# Side-chain replacements in a minibinder for a PhnB-like protein

The binder covers a helix and a neighbouring stretch of strand on a PhnB-like domain-containing protein from Eubacteriales. This surface mixes methionine, alanine, valine and leucine with several acidic residues and a lysine.

Target sequence: MQIIPRIYMSGSCKEAIALYMDVFAASVDYMMTFGDAKMGSIEQKNLIINSQIDISGNKFHLADNMNMDIISGNQLSLTVVMNNQDEVKAAFEKLKVGGNVMIEPAPTFFSPCHCGLVDKYGITWQINCTK

Starting binder, 84 residues: SRFERVKALIRARRPAAREALGRDVTLALAPKPGARASFYLIWIDDGRDVELPPAEVAALLDDDSLSDDEVVDRLVERAIEEAR

This is the structural model for those sequences.
């Protein structure tokens, strides 16, 4: 059994995938456009109808959904545990661009460096390390 | 497989692609519906991309005279050429 988060975006999916490839060393397992599926309008042909990325063995589905409003909520976040403080700070600096910082990188009782933010695509991240 | 080995080697070529193009990019090799694979060069700041023709990607992946590193280097070089 596997649990795979599915994330919908409003046309920025390919841009977000590129960001996560940079920040988290994500790889693309597959990426299918509306044009590839022969679906949607000609304006949508380069949007992502479905994709899967891999972040350190964890699978994520990303897609553009043009049929509903995409709403960022506060109930769910993704926790990333990195190898050291420098990695946490580097990821934070890249993800915060165009987003909203909730918690600046700082020590906590459970991590020498913890931060929290919502990125420009509306995804909430908690990022920390154990060393 | 060669596909998986080549895919694993691509990330190390990002610095050379960035230097050649003067902008930050990522590189991806992924299965393509109706073909063997696609190779992408994607600008991180706006998500525009260049996709190599699938037939060209297949020809390189299937060339037994090339090492995995030579396949990766040719894919990257071709994507940079298409991006210019």
């Amino acid at each position: 059994m596997q649990i795979i988060p599915r994330i919908y975006m409003s046309g920025s999916c390919k841009e977000a995938i590129a960001l996560y490839m940079d920040v988290f060393a994500a790889s693309v397992d597959y990426m299918m456009t509306f044009g590839d599926a022969k679906m949607g309008s000609i304006e949508q042909k380069n949007l992502i109808i479905n994709s899967q990325i891999d972040i350190s063995g964890n699978k994520f589905h990303l897609a553009d959904n043009m049929n509903m409003d995409i709403i960022s909520g506060n109930q769910l976040s993704l926790t990333v545990v990195m190898n050291n403080q420098d990695e946490v700070k580097a990821a934070f600096e890249k993800l915060k661009v165009g987003g909203n910082v909730m918690i600046e990188p700082a020590p906590t009782f459970f991590s020498p460096c913890h931060c929290g933010l919502v990125d420009k695509y509306g995804i909430t991240w908690q990022i920390n390390c154990t060393k | 497989s060669r596909f998986e080995r080549v895919k694993a080697l691509i990330r190390a070529r990002r610095p050379a692609a960035r230097e050649a193009l003067g902008r930050d990019v990522t590189l991806a090799l992924a299965p393509k519906p109706g073909a063997r694979a696609s190779f992408y060069l994607i600008w991180i700041d706006d998500g525009r991309d260049v996709e190599l023709p699938p037939a060209e990607v297949a020809a390189l992946l299937d060339d037994d005279s090339l090492s995995d590193d030579e396949v990766v280097d040719r894919l990257v070089e071709r994507a940079i050429e298409e991006a210019r």

All structures and binding effects described here are computed predictions, not measurements. Each design is made from the best one so far, called the template, and compared with it. Residues belong to the binder unless marked as the target's.

1. The set D24->F, A30->E and Y40->W produces far looser predicted binding than the template. In the template, loop residue D24 lies near the like-charged target D22, A30 grazes target V28, D29 and Y30, and Y40 rests on target M31. The variant cannot be placed reliably, so its contacts are unknown. A glutamate near target D29 may be repelled, but no single replacement can be blamed.

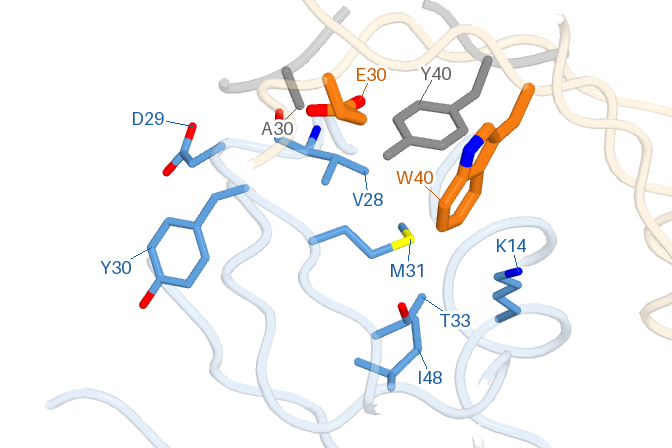
A30->E and Y40->W near target V28, D29, Y30 and M31, with old side chains gray, new ones orange and target residues blue. Dashes in these pictures mark polar contacts in a single prediction; the discussion ignores those that don't recur across predictions.

2. With R14->E, A28->G and Y40->I, the interface is likely far worse than the template's. No dependable bound arrangement emerges. R14, in the first helix, forms a salt bridge with target D22, which glutamate would be expected to repel. The smaller strand residues may also give up the packing of A28 against target V28 and of Y40 against target M31.

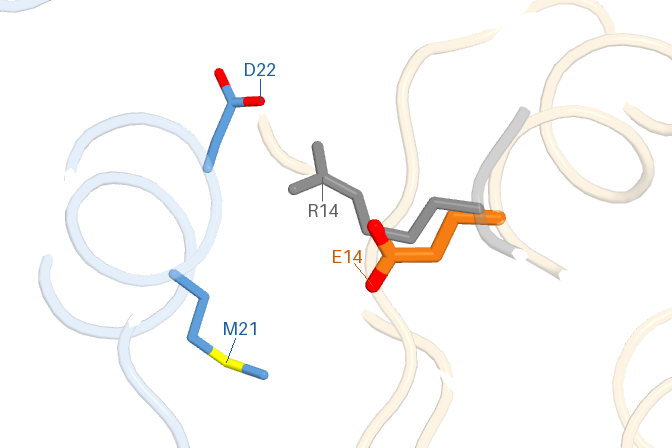
R14->E beside target M21 and D22.

3. When it comes to K7->P and R11->N, predicted binding gets much worse. From the template's first helix, K7 and R11 hydrogen-bond to the backbone of target V28 and M21 respectively, and K7 also pairs with target D29. The variant's placement is uncertain, but proline could distort the helix, and asparagine may be too short to reach as arginine does.

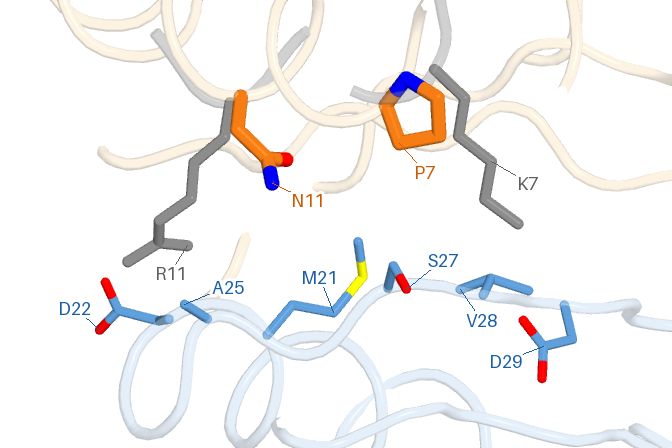
K7->P and R11->N with target M21, A25, V28 and D29.

4. With P31->K, P33->Y and G47->Q in place, the binder is modelled to hold the target far less well. In the template, P33 lies against target M32, while P31 skims target D29 and Y30, and G47 skims target K14 and E15. Larger side chains might crowd these spots, but there is no trustworthy model of the complex to show it. The starting binder remains the template.

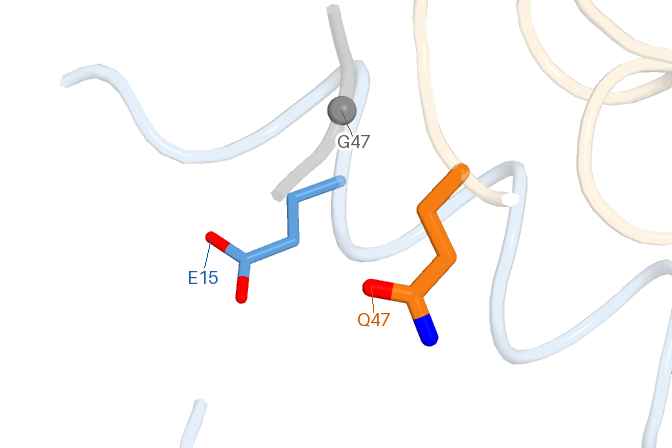
G47->Q near target E15, with the variant laid onto the template's pose.

5. The A28->L, P33->N and I44->R variant should bind more tightly than the template. In the first strand, A28 meets only target V28, whereas leucine spans target M21, V28 and M31, a nonpolar patch suited to it. In a loop, R44 trades isoleucine's packing against target D22 for a salt bridge and also lies on target A18. N33 keeps the contact with target M32, and P31 gains a backbone-to-backbone hydrogen bond with target M31, although K7 loses its salt bridge. The credit cannot be divided, and all three replacements enter the template.

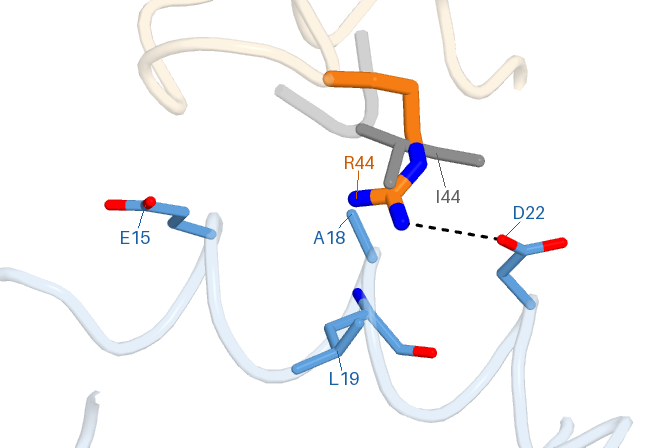
I44->R among target E15, A18, L19 and D22.

6. Compared with the template, A35->G and I80->L produce tighter predicted binding. Neither position, in a loop and the third helix respectively, touches the target steadily before or after. Elsewhere, K32 gains a hydrogen bond to the backbone of target M31, Y40 meets target K14, and R44 settles against target D22, while K7 loses its hydrogen bond and R14 its salt bridge. The effect is presumably indirect. Both replacements are carried forward.

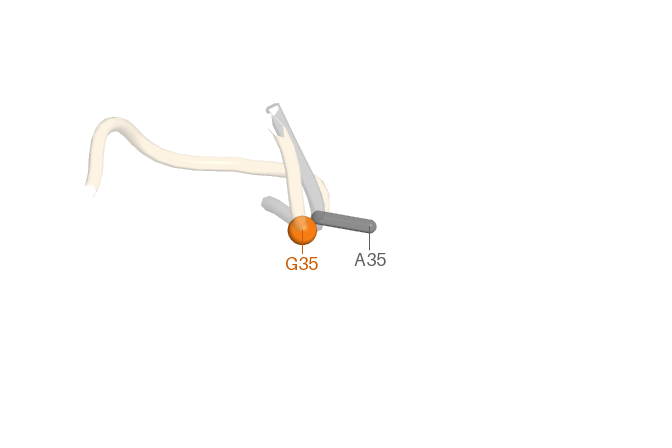
A35->G, with no target residue near enough to draw.

7. The interface with D24->P and R36->E is likely worse than the template's. Neither the loop position 24 nor the strand position 36 has a lasting target contact in either design. Yet T26 loses its packing with target M21, R44 its packing with target L19, and K32 its hydrogen bond to target M31. Proline may reshape the loop and shift the strand that follows.

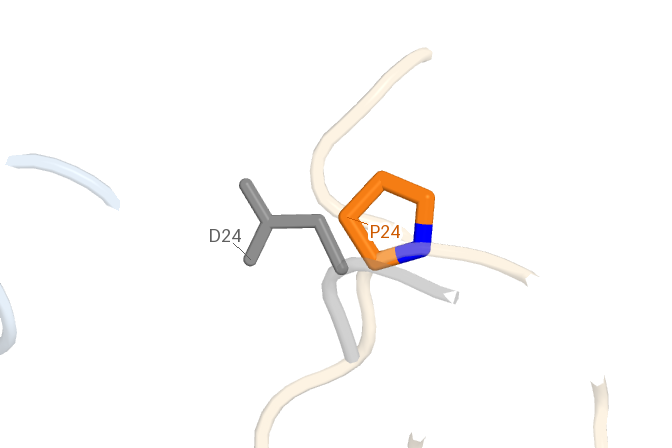
D24->P, with no target residue within drawing range.

8. As for R11->Q, D46->E and S65->D, predicted binding stays about where it was. Position 11 exchanges a glancing contact with target A25 for one with target M21. In the loops, E46 just reaches target E15, and position 65 still has no steady partner. K7 regains its hydrogen bond to target V28 without evident benefit, and the template is kept.

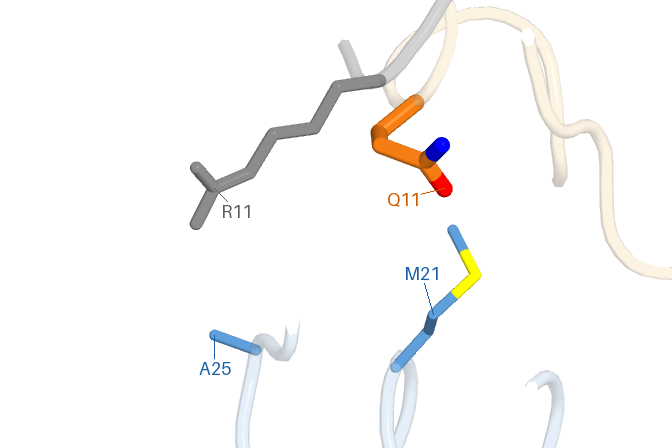
R11->Q beside target M21 and A25.

9. With A20->R, D24->P and W43->F in place, the binder is expected to bind less well. These positions, in the first helix, a loop and the second strand, make no persistent target contact before or after, so the contacts do not explain the loss. The replacement shared with design 7, D24->P, is a suspect.

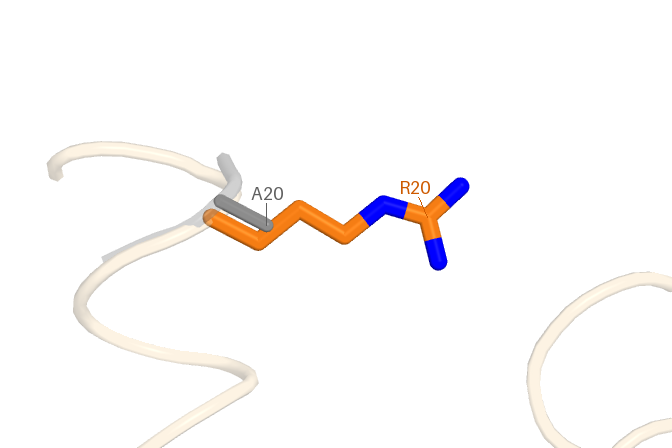
A20->R, with no target residue close enough to appear.

10. The R11->Q, A20->R and W43->F variant should bind about as well as the template. Q11 again brushes target M21, R20 and F43 find no steady partner, and R44 loses its packing against target D22. Since A20->R and W43->F are tolerated here, proline at 24 becomes the likelier cause of the loss in design 9, perhaps through backbone strain. Nothing is carried forward.

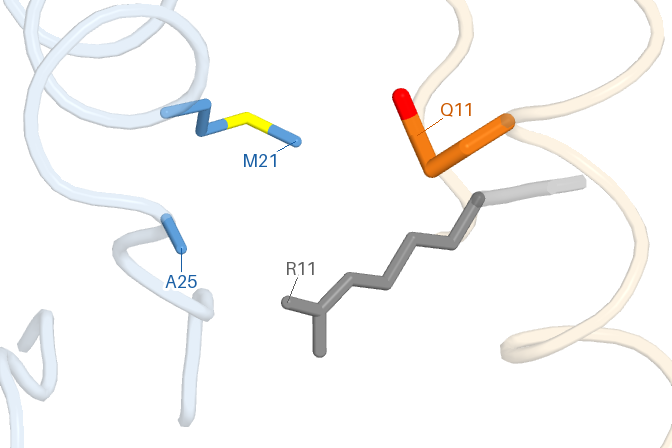
R11->Q with target M21 and A25.

11. Together, R18->E, L27->N and K32->R produce far looser predicted binding than the template. K32 lies along target M32 and D36, forms a salt bridge with the latter, and hydrogen-bonds to the backbone of target M31. Arginine keeps the bridge but loses the packing and bonds to target T33 instead. In the first helix, E18 brings negative charge close to target D22. Position 27 hardly meets target M21 either way, but its neighbour L28 loses contact with target M31. Any of these changes could contribute.

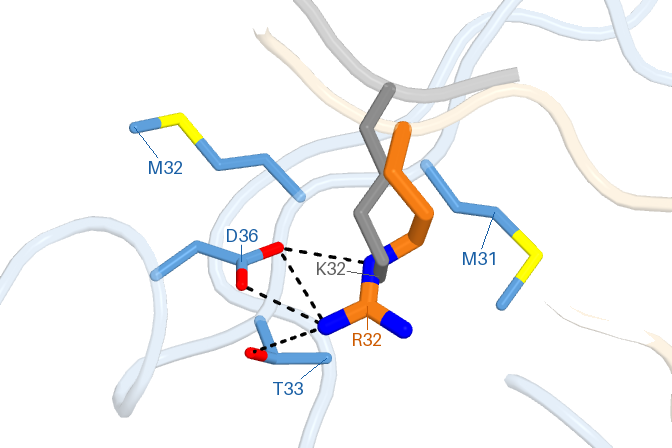
K32->R beside target M31, M32, T33 and D36.

12. For R18->K, L27->Q and K32->D, the interface is likely much poorer than the template's. K18 keeps the positive charge near target D22, and Q27 remains marginal to target M21. The short, acidic D32 loses lysine's salt bridge, hydrogen bond and packing, and N33 shifts from target M32 to target Y30. Losing K32 is a plausible cause, although here, as in design 11, a polar residue at 27 might unsettle the binder's fold.

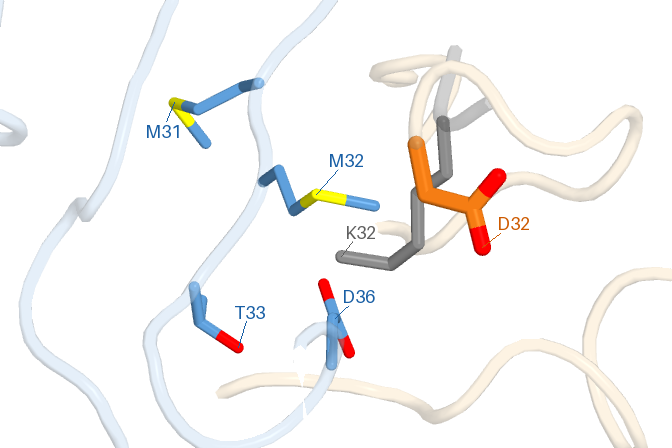
K32->D with target M31, M32, T33 and D36.

13. When it comes to P31->G, I42->V and R44->F, computed binding gets far worse. The template's P31 pairs its backbone with target M31, I42 covers target K14 and A18, and R44 lies across target A18 and L19 while bridging to target D22. The variant has no credible docked position. Glycine may loosen the strand, valine offers less surface, and phenylalanine cannot hydrogen-bond to a carboxylate.

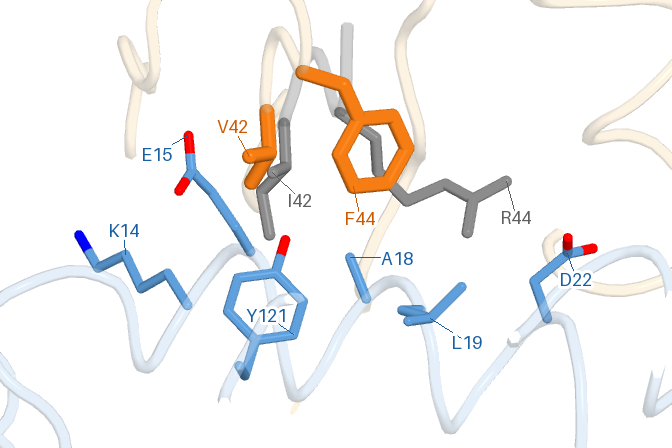
R44->F and I42->V near target K14, A18, L19 and D22.

14. With R44->Q and D49->N in place, the binder is predicted to bind much more weakly. Q44 retains target A18 but loses target L19 and D22. In the third strand, N49 still lies against target K14, with a hydrogen bond replacing the salt bridge. Neutralizing both charges probably matters, and a new bridge from R18 to target D22 does not appear to compensate.

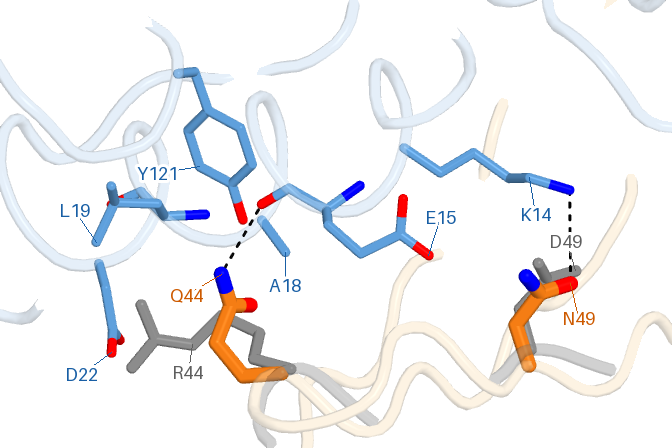
R44->Q and D49->N among target K14, A18, L19 and D22.

15. The R11->Q, R14->N and V76->I variant should bind more tightly than the template. Where R11 only grazes target A25, Q11 now rests on target M21 and hydrogen-bonds to the backbone of target A26. Position 14 stays marginal to target M21, and position 76, in the third helix, has no steady contact. K7 recovers its bond to target V28, and R18 bridges to target D22, against which R44 no longer packs. R11->Q brings no gain in designs 8 and 10, so its partners here probably contribute, perhaps by letting the first helix settle differently. All three join the template.

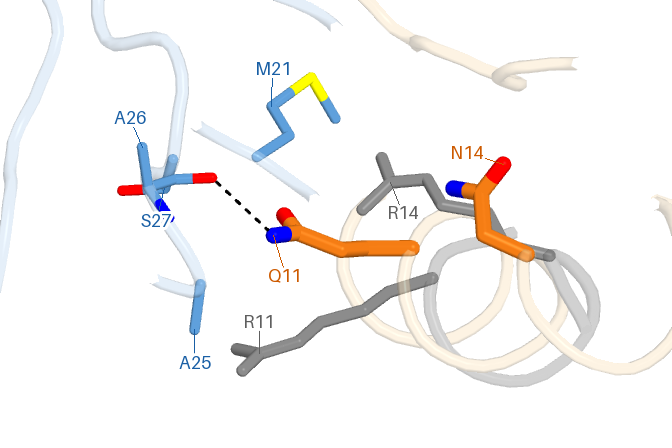
R11->Q and R14->N beside target M21, A25, A26 and S27.

16. Against the new template, L28->Q and D49->E produce far looser predicted binding. Q28 still touches target M21, V28 and M31, and E49 keeps the salt bridge with target K14, so lost contacts do not explain the result. A reasonable inference is that a polar amide is costly to bury in this nonpolar patch, though the longer acid at 49 may share the blame.

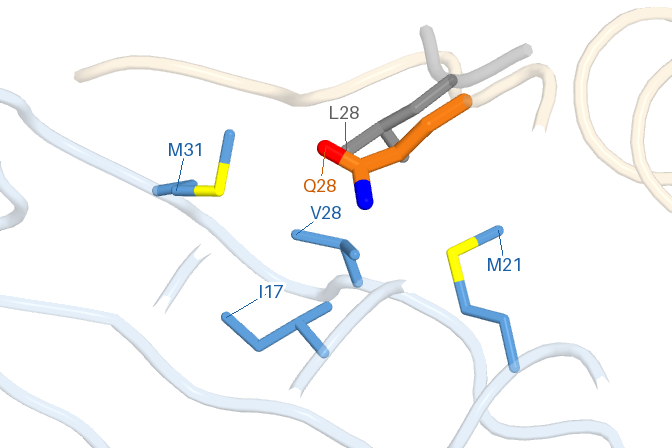
L28->Q among target I17, M21, V28 and M31.

17. The interface with Q11->Y, T26->Y and I42->E is likely far worse than the template's. In the template, Q11 and T26 both lie against target M21, and T26 and I42 cover target A18. The variant yields no convincing complex. Two aromatic rings may overfill this region, and glutamate would put a charge against the methyl group of target A18.

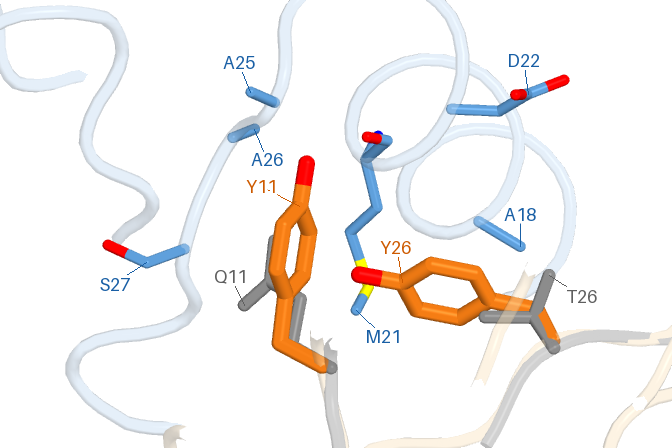
Q11->Y and T26->Y near target A18, M21 and A26, with the variant laid onto the template's pose.

18. As for Q11->N, K32->S and G47->F, predicted binding falls sharply. N11, one methylene shorter, loses glutamine's packing and hydrogen bond, and S32 only skims target M31 and D36, without lysine's salt bridge or hydrogen bond. F47 adds packing against target G11, S12 and E15, while I42 shifts from target A18 to target K14. The added surface apparently cannot offset the losses, and may itself displace the binder.

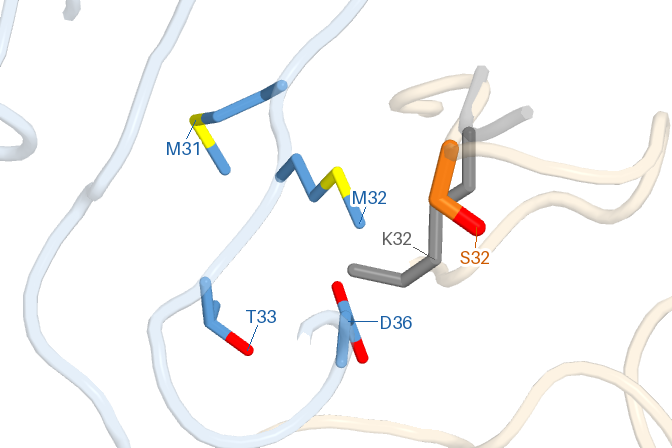
K32->S beside target M31, M32, T33 and D36.

19. With T26->I and R44->Y in place, the binder is expected to bind about as well as before. I26 covers target A18 and M21 as threonine does, though Q11 loses its packing with target M21. Y44 keeps arginine's contacts with target E15, A18 and L19, and replaces the salt bridge to target D22 with packing and a hydrogen bond. This suggests that position 44 can do without a charge. The template is retained.

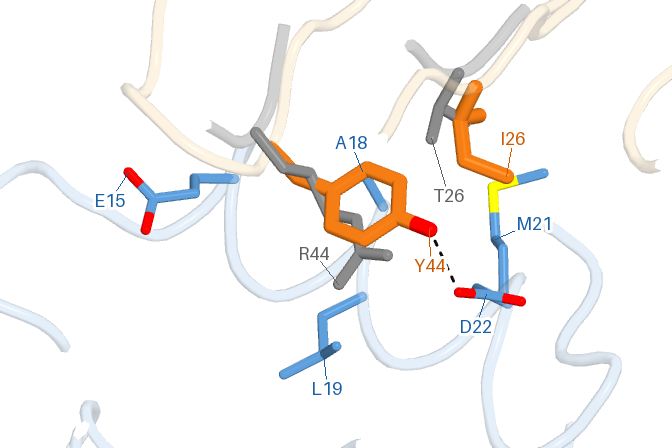
R44->Y and T26->I with target E15, A18, L19, M21 and D22.

The best binder overall is design 15, which is predicted to bind far better than the start. It carries R11->Q, R14->N, A28->L, P33->N, A35->G, I44->R, V76->I and I80->L.

Final sequence: SRFERVKALIQARNPAAREALGRDVTLLLAPKNGGRASFYLIWRDDGRDVELPPAEVAALLDDDSLSDDEVVDRLIERALEEAR

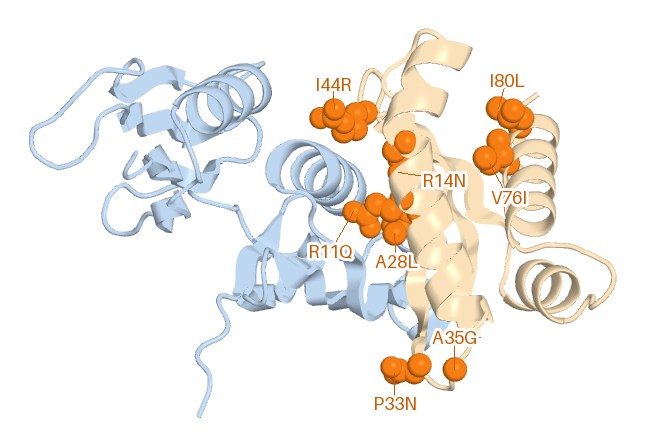
The whole final complex, with the target pale blue, the binder pale orange and the side chains that differ from the start as orange spheres.

For this target, the predictions favor a nonpolar centre ringed by polar contacts, although the role of each position is inferred from replacements made in groups. At the centre they favor leucine at 28 against target M21, V28 and M31, threonine or isoleucine at 26, and isoleucine at 42 over target A18. Y40 adds packing, and P31 pairs its backbone with the target's strand.

Around the rim they favor lysine at 32 for target D36 and the backbone of target M31, and aspartate at 49 for target K14. Position 44 suits a large hydrogen-bond donor, arginine or tyrosine, that covers the target's helix and reaches target D22. In the first helix, K7 and Q11 bond to the target's backbone and R18 pairs with target D22, with Q11 accompanying a gain only alongside N14 and I76.

The predictions argue against acidic replacements facing target D22, D29 or D36, polar residues at 27, 28 or 42, and proline at 7 or 24. They also disfavor aromatic rings at 11 and 26 together, and side chains at 11, 32 or 44 too short to reach their partners on the target.